Interviewer: A glutamate stands out on one strand of this site, a charge among largely hydrophobic neighbours. It belongs to our target, an N-acetyltransferase domain-containing protein from Vagococcus salmoninarum.

The target sequence is MLLMEVAERLQAKGSQQWQQILNGSEEEIISQRIANKTLLVAENEAEEVIALCYLYQEPSQWDQDLWEESVQPNIYYLHRVALANQVSGQKIGQEFIQSIQDYLSQQGEEVVIRLDCVSYLAVLNDLYQNSGFQQVGVVADVTAGELVADFNLYEWSLK

The starting design, an 86-residue minibinder, is QREREARRGGRGFRFYSEEALLYLFYLAIKGDDKEEIEKVFKFVFQIFLLFFDFPDFYNEDYNFEFYEFIEDAFEFFSEYYRKRKR

Co-folded model of the target and the binder:
Amino acid sequence: MLLMEVAERLQAKGSQQWQQILNGSEEEIISQRIANKTLLVAENEAEEVIALCYLYQEPSQWDQDLWEESVQPNIYYLHRVALANQVSGQKIGQEFIQSIQDYLSQQGEEVVIRLDCVSYLAVLNDLYQNSGFQQVGVVADVTAGELVADFNLYEWSLK
Amino acid sequence: QREREARRGGRGFRFYSEEALLYLFYLAIKGDDKEEIEKVFKFVFQIFLLFFDFPDFYNEDYNFEFYEFIEDAFEFFSEYYRKRKR
Repeated sequence: MLLMEVAERLQAKGSQQWQQILNGSEEEIISQRIANKTLLVAENEAEEVIALCYLYQEPSQWDQDLWEESVQPNIYYLHRVALANQVSGQKIGQEFIQSIQDYLSQQGEEVVIRLDCVSYLAVLNDLYQNSGFQQVGVVADVTAGELVADFNLYEWSLK
Repeated sequence: QREREARRGGRGFRFYSEEALLYLFYLAIKGDDKEEIEKVFKFVFQIFLLFFDFPDFYNEDYNFEFYEFIEDAFEFFSEYYRKRKR
């Protein structure tokens, strides 16, 4: 029911990007989207969606506000990690993060992943630390919507 | 085809980039494979539900980009069904 309502709204809007794919311009559009590398989705062997994140190669304004500018060419900014199942004993979050690390390491020789995490979320901070990220800083009193909090800065790099 | 576009995860996870998902959806539409198209839409719907259950209160810009992806995916669905008259 909700899916059909969303589909009807999208039909009324008409997306030019999808029209180009439908008309055979897919190679150019796909190449532009690959360069952005924004959304990653994971599924289990039962074809169920279990995790997603956003992965940017160009820092957003948020990243620019938190991180000092860098000239390193292979820095990725990881955001919006969401997990469908947090059942204890499976470590689905750690496996997801490790798979991202493996994926990016296959792309090149010098990969750095940056992320930030609000300092009071112990579960997420533990996840990143247990996934080989090192805390490299903290930014105090960051305003994020109506939240003001300290944000820990993490980096991971291929050894 | 789905396996060819996926990346392997550690414990049998398969990863899809947004680009891989759009490409798989395109292939399903071009092949007129109704069953595969419905699988892709079900998969996109699961992505939407997962994202909705984890609202990003840190940065609204990522919510906008997610809605653009979802909008693009469902436009494929709408155009496919509109164009099924022959």

How do they meet?

Designer: That glutamate is the target's Glu43. A binder strand pairs with the backbone there, while binder helices cover the target's Val49, Leu52 and Tyr54. All structures and binding effects here are computed, not measured.

Interviewer: If the binder differed only by Phe13 to Ile, Leu49 to Phe and Tyr62 to Glu, would binding remain the same?

Designer: No, it is predicted to increase, making this the running best. On the binder's strand, Ile13 keeps the target's Ile50 and Glu95 but gives up Ile92 and Phe96. In the third helix, Glu62 loses the target's Tyr54 but preserves a hydrogen bond to His79, and the binder's Asn63 gains one to the target's Arg80. Position 49 makes no lasting contact either way. No single substitution can take the credit.

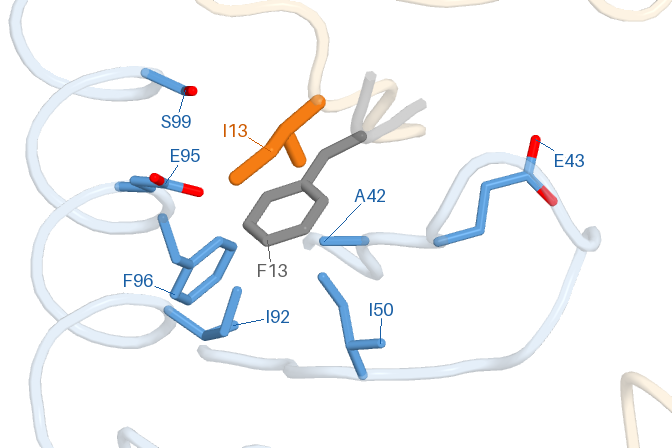
Phe13 to Ile near the target's Ile50, Glu95 and Phe96, with the old side chain gray, the new one orange and target residues blue. Only one of the repeated predictions is pictured each time, with dashes for its possible hydrogen bonds; some don't hold up in repeat predictions, and the text doesn't count them.

Interviewer: Is a variant with Ser17 to Tyr and Glu19 to Met going to bind worse?

Designer: Yes, far worse by prediction. Ser17 grazes the target's Leu39 and Leu40, and Glu19 rests against its Ile34. The variant cannot be placed reliably, so crowding by tyrosine is only a guess.

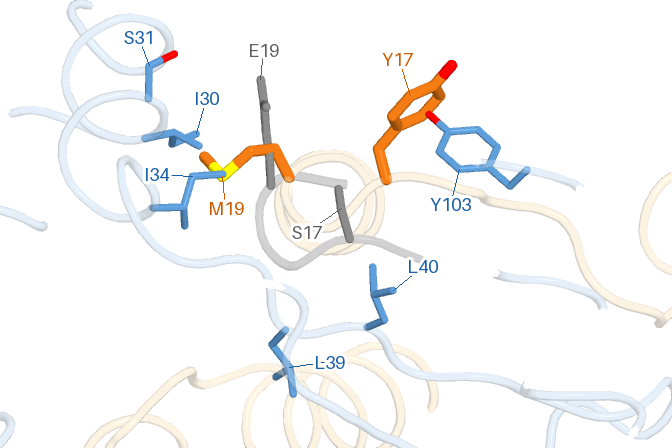
Ser17 to Tyr and Glu19 to Met, laid onto the earlier pose near the target's Ile34, Leu39 and Leu40.

Interviewer: How would you describe the impact of Phe15 to Leu with Phe54 to Ser?

Designer: Strongly positive, most likely, and this becomes the running best. The binder repositions, and on its strand Leu15 trades the target's Leu40 and Ser99 for Phe96 and Ile100, keeping Ala42 and Tyr103. A smaller, flexible side chain may fit that hydrophobic patch better. In the loop, Ser54 meets the target's Arg80 instead of Ala82, a reasonable neighbour for a polar group. Either substitution could contribute.

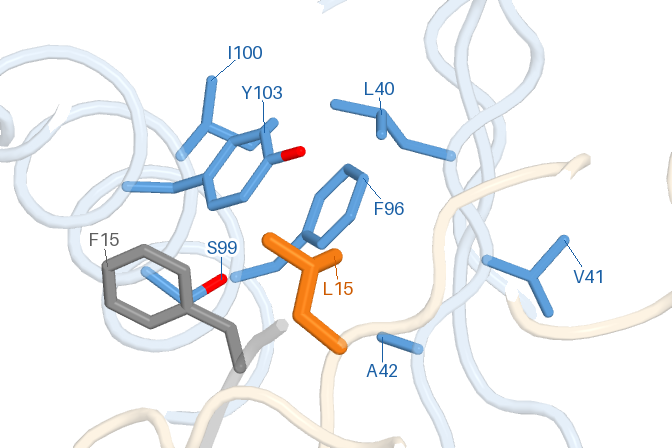
Phe15 to Leu among the target's Ala42, Phe96, Ile100 and Tyr103.

Interviewer: Do Glu18 to Lys, Glu65 to Lys and Glu68 to Arg give the target a stronger partner?

Designer: No, a much weaker one is predicted. Lys18 keeps its backbone bond to the target's Leu39 but loses the packing there. In the third helix, Lys65 forfeits the salt bridge to the target's Lys13, and Arg68 approaches its Arg9. Positive charges plausibly sit badly against this basic patch.

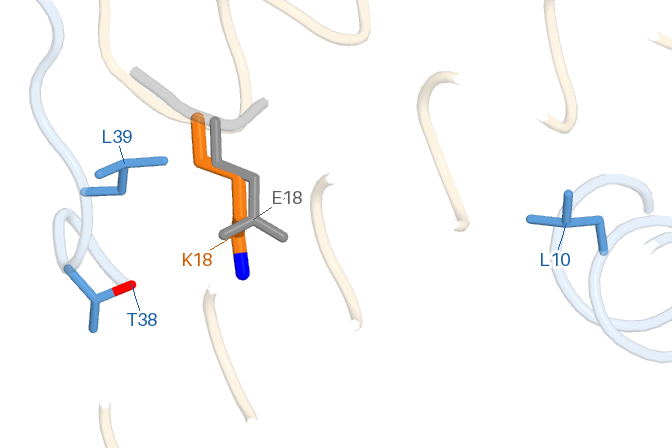
Glu18 to Lys beside the target's Thr38 and Leu39.

Interviewer: Do Arg2 to Glu, Gly12 to Ile and Lys30 to Ile leave binding unchanged?

Designer: No, predicted binding goes down. Positions 2 and 30 stay out of steady contact. Where the loop's Gly12 only brushes the target, isoleucine reaches its Ala42, Ile50, Glu95 and Phe96. But the binder's Ile13 loses the target's Ile50, and Leu15 loses Ile100, so the added bulk may displace useful neighbours.

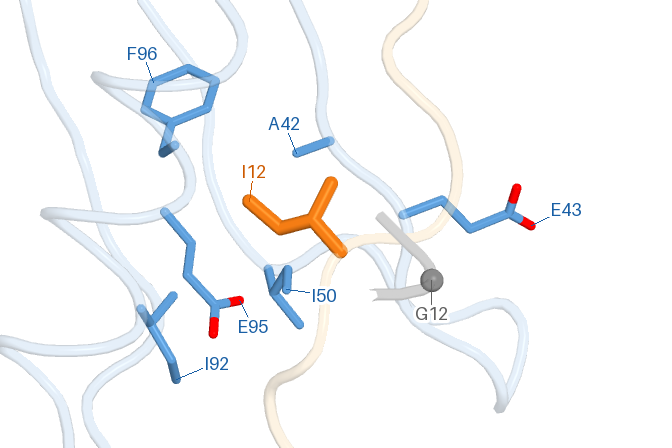
Gly12 to Ile near the target's Ile50, Glu95 and Phe96, with the old binder laid onto the new pose.

Interviewer: Does the variant with Arg2 to Pro and Glu5 to Val enhance binding?

Designer: No, it reduces computed binding. Neither loop position holds on to the target, before or after. The binder shifts, but the contacts don't explain the loss.

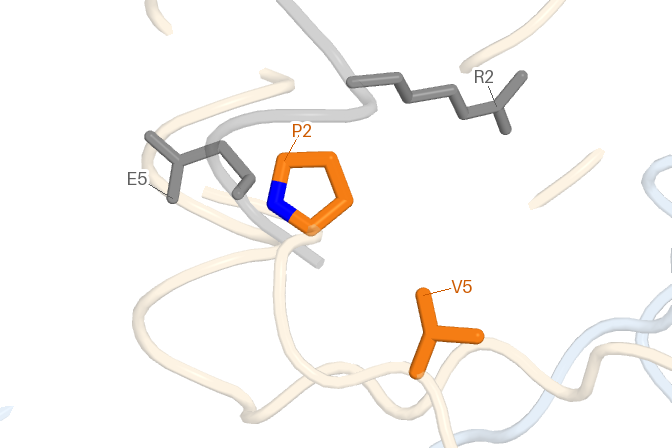
Arg2 to Pro and Glu5 to Val, with the old binder laid onto the new pose and no target residue close enough to draw.

Interviewer: If Glu5 to Lys and Glu65 to Arg were the only differences from the running best, would binding remain the same?

Designer: No, it is expected to decrease. Position 5 remains uninvolved. Arg65 lies against the target's Tyr54 and Tyr56 but cannot form glutamate's salt bridge with its Lys13. As with lysine, a positive charge here may be a poor match.

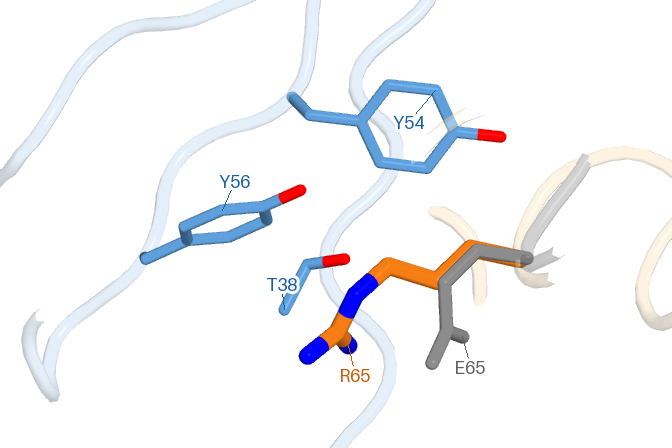
Glu65 to Arg near the target's Tyr54 and Tyr56, with the old binder laid onto the new pose.

Interviewer: Is the variant with Arg14 to Glu and Ile47 to Leu going to bind worse?

Designer: Yes, worse in the predictions. Position 14 keeps its backbone pairing with the target's Glu43, but their salt bridge gives way to neighbouring negative charges. In the second helix, Leu47 covers the target's Val41 and Val49 as isoleucine does, so the charge reversal is the likelier cause.

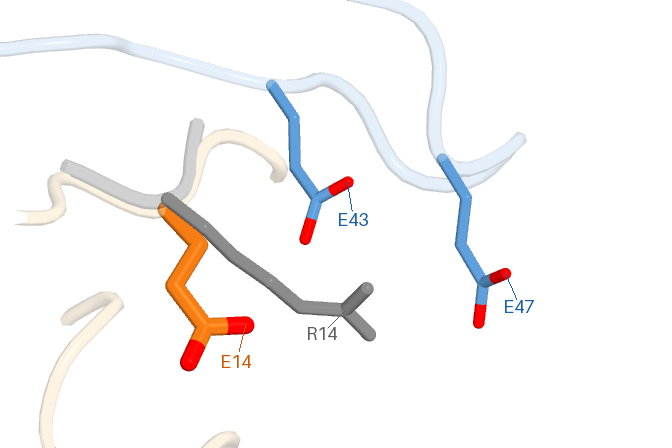
Arg14 to Glu near the target's Glu43 and Glu47.

Interviewer: What is the impact of Ile13 to Val, Leu15 to Ile and Ile47 to Val?

Designer: Negative, most likely. Val13 loses the target's Ala42. Ile15 keeps Phe96 and picks up Ser99, but lets go of Ala42, Ile100 and Tyr103. Val47 retains its partners. Shorter or differently branched side chains may fill the strand's patch less well, although all remain hydrophobic.

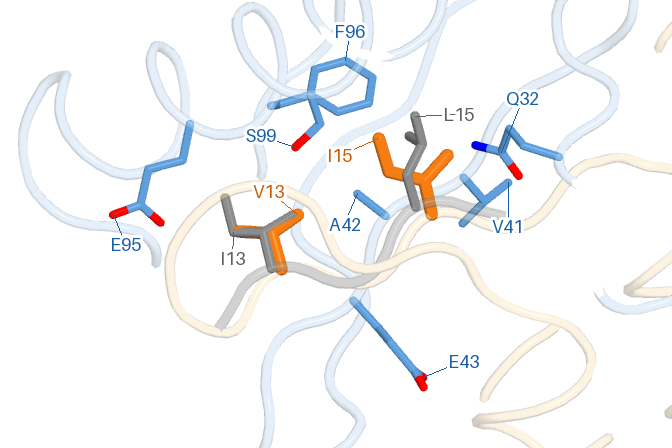
Leu15 to Ile and Ile13 to Val near the target's Ala42, Glu95, Phe96 and Ser99.

Interviewer: Do Leu22 to Asn, Leu50 to Phe and Glu65 to Arg make a stronger partner than the running best?

Designer: No, a far weaker one, as modelled. Asn22 drops leucine's contact with the target's Trp18. In the second helix, Phe50 spreads beyond leucine's footprint onto the target's Val49, Ile50 and Ala84, but the binder shifts and its Leu21 leaves the target's Val41. Arg65 gives up the salt bridge and sits near the target's Lys37. Any of these could cost more than the wider contact gains.

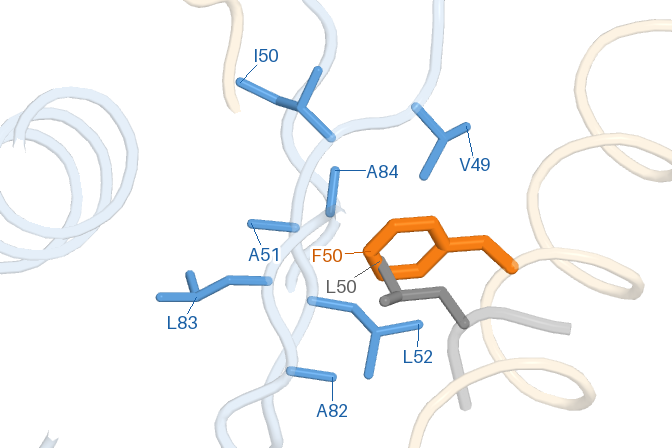
Leu50 to Phe among the target's Val49, Ala51, Leu52, Ala82 and Leu83.

Interviewer: Do Tyr16 to Asp and Asp61 to Glu leave binding unchanged?

Designer: No, predicted binding falls sharply. Tyr16 lies against the target's Glu43 and hydrogen-bonds to it. Aspartate keeps the backbone pairing with the target's Val41 but confronts Glu43 with a like charge. Position 61 has no regular partner either way, which points toward position 16.

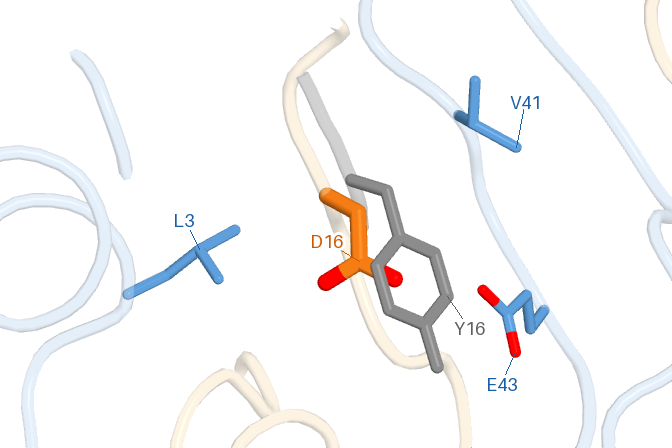
Tyr16 to Asp beside the target's Val41 and Glu43.

Interviewer: Does Glu18 to Lys with Phe43 to Tyr enhance binding?

Designer: No, it is predicted to reduce it. The binder's Tyr43, in the second helix, gains a hydrogen bond to the target's Glu43 but loses phenylalanine's contact with Val41. Lys18 again stops nestling against the target's Leu39. The new bond may not repay the lost packing.

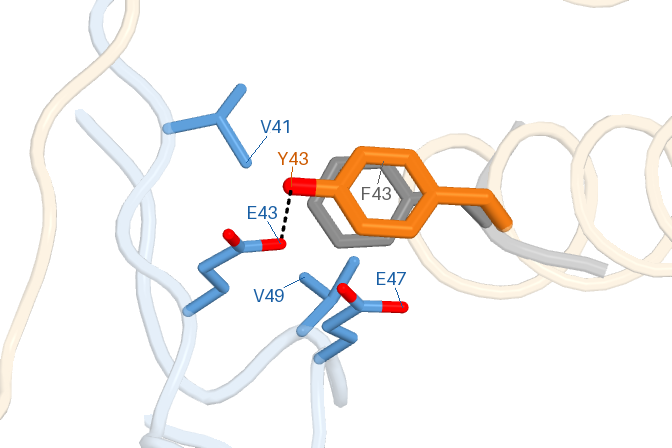
Phe43 to Tyr near the target's Val41, Glu43 and Val49.

Interviewer: With only Arg2 to Leu and Leu15 to Tyr, would binding remain the same?

Designer: No, it is expected to drop steeply. Position 2 stays unengaged. Tyr15 hydrogen-bonds to the target's Ser99 but abandons Ala42, Ile100 and Tyr103. The binder moves, and its Glu18 loses the backbone bond to the target's Leu39. A large, polar-tipped ring may disturb the strand pairing.

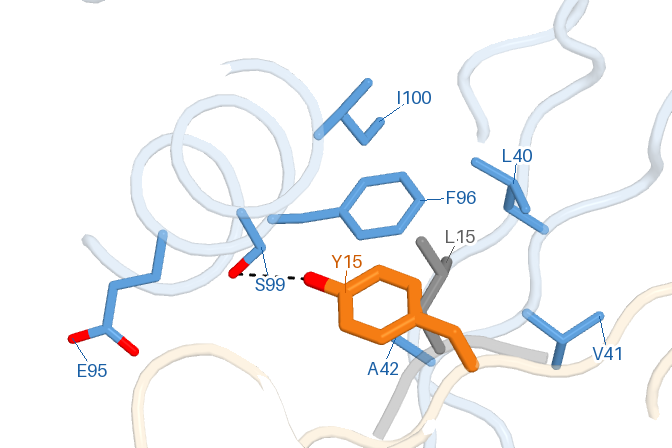
Leu15 to Tyr near the target's Phe96, Ser99 and Ile100.

Interviewer: Is the variant with Ser17 to Thr, Glu18 to Ala and Tyr23 to Arg going to bind worse?

Designer: Yes, the prediction is worse. Thr17, like serine, only skims the target. Ala18 retains the backbone bond to the target's Leu39 without glutamate's packing. In the first helix, Arg23 exchanges tyrosine's contacts with the target's Ile21 and Glu26 for Ile30. The lost packing may matter, but the effects cannot be separated.

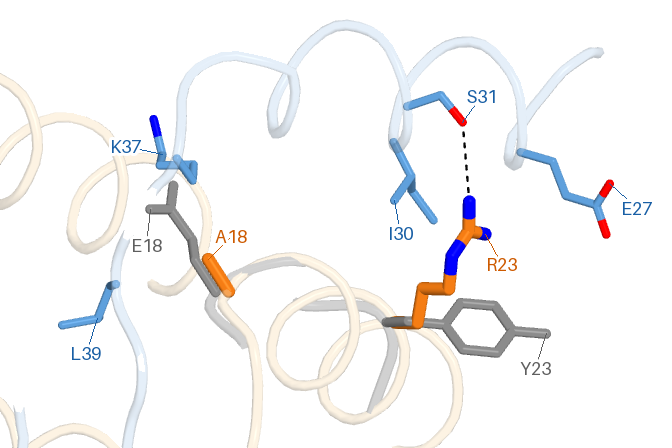
Glu18 to Ala and Tyr23 to Arg near the target's Ile30 and Leu39, with the old binder laid onto the new pose.

Interviewer: How would you describe the impact of Glu5 to Arg and Arg14 to Met?

Designer: Most likely negative. Position 5 still has no stable contact. Met14 keeps arginine's backbone pairing and packing with the target's Glu43, but not the salt bridge. Together with the glutamate variant, this suggests that positive charge helps here.

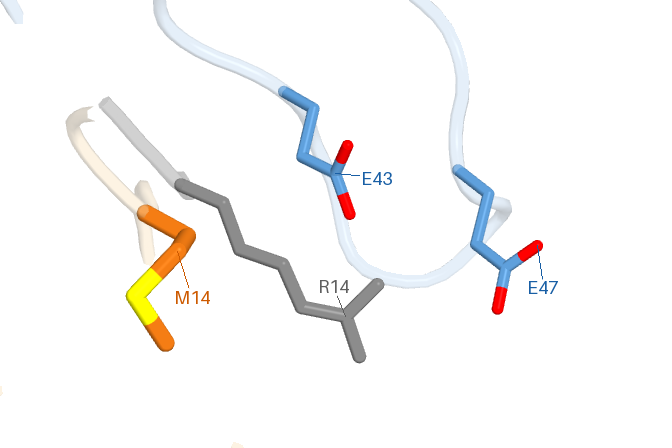
Arg14 to Met near the target's Glu43 and Glu47.

Interviewer: Do Tyr58 to Gly and Glu65 to Asp give the target a stronger partner?

Designer: Yes, a stronger one is predicted, and it becomes the running best. Asp65 loses the salt bridge to the target's Lys13, but touches Lys37 and hydrogen-bonds to Tyr56 and, through a backbone bond, to Tyr54. That particular bridge therefore seems dispensable. Tyr58 has no steady partner, and glycine merely grazes the target's Gly145. Its flexibility may let the loop settle, since the binder's Pro55 and Phe57 gain backbone bonds to the target's Arg80 and Gly145 respectively.

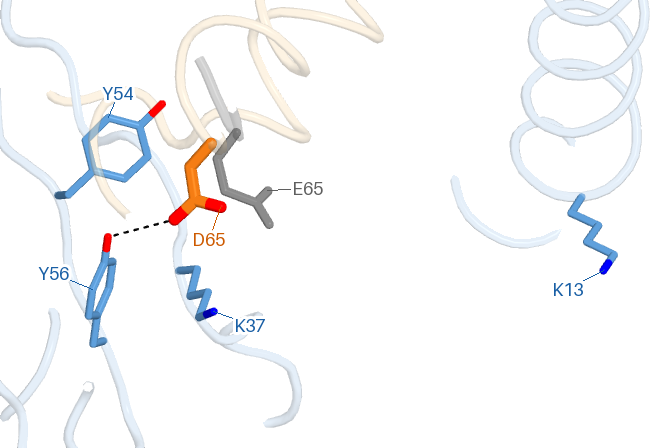
Glu65 to Asp near the target's Lys13, Lys37, Tyr54 and Tyr56.

Interviewer: Which design is best overall?

Designer: That last one, predicted to bind far better than the start, with a confidently modelled interface. It carries Phe13 to Ile, Phe15 to Leu, Leu49 to Phe, Phe54 to Ser, Tyr58 to Gly, Tyr62 to Glu and Glu65 to Asp.

Its sequence is QREREARRGGRGIRLYSEEALLYLFYLAIKGDDKEEIEKVFKFVFQIFFLFFDSPDFGNEDENFDFYEFIEDAFEFFSEYYRKRKR

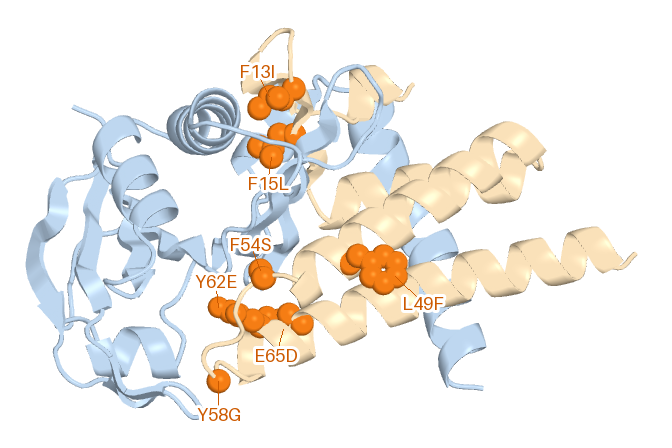
The final complex, with the target pale blue, the binder pale orange and side chains that differ from the start as orange spheres.

Interviewer: What does this target want from a binder?

Designer: The predictions favor backbone pairing along the target's Leu39, Val41 and Glu43, with the binder's Arg14 and Tyr16 complementing that glutamate. They favor Ile13 and Leu15 against the target's Ile50, Phe96 and Ile100, and hydrophobic Phe43, Ile47 and Leu50 over its Val41, Val49 and Leu52. Near the target's Arg80, His79 and Tyr56, they favor the binder's polar Ser54 and acidic Glu62 and Asp65, with glycine at 58 in the loop.

Since the substitutions come in groups, each preference is an inference. The predictions argue against acids at binder positions 14 and 16, positive charges at 18 and 65, and added bulk at 12, 15 or 50 that wins new contacts while costing established ones.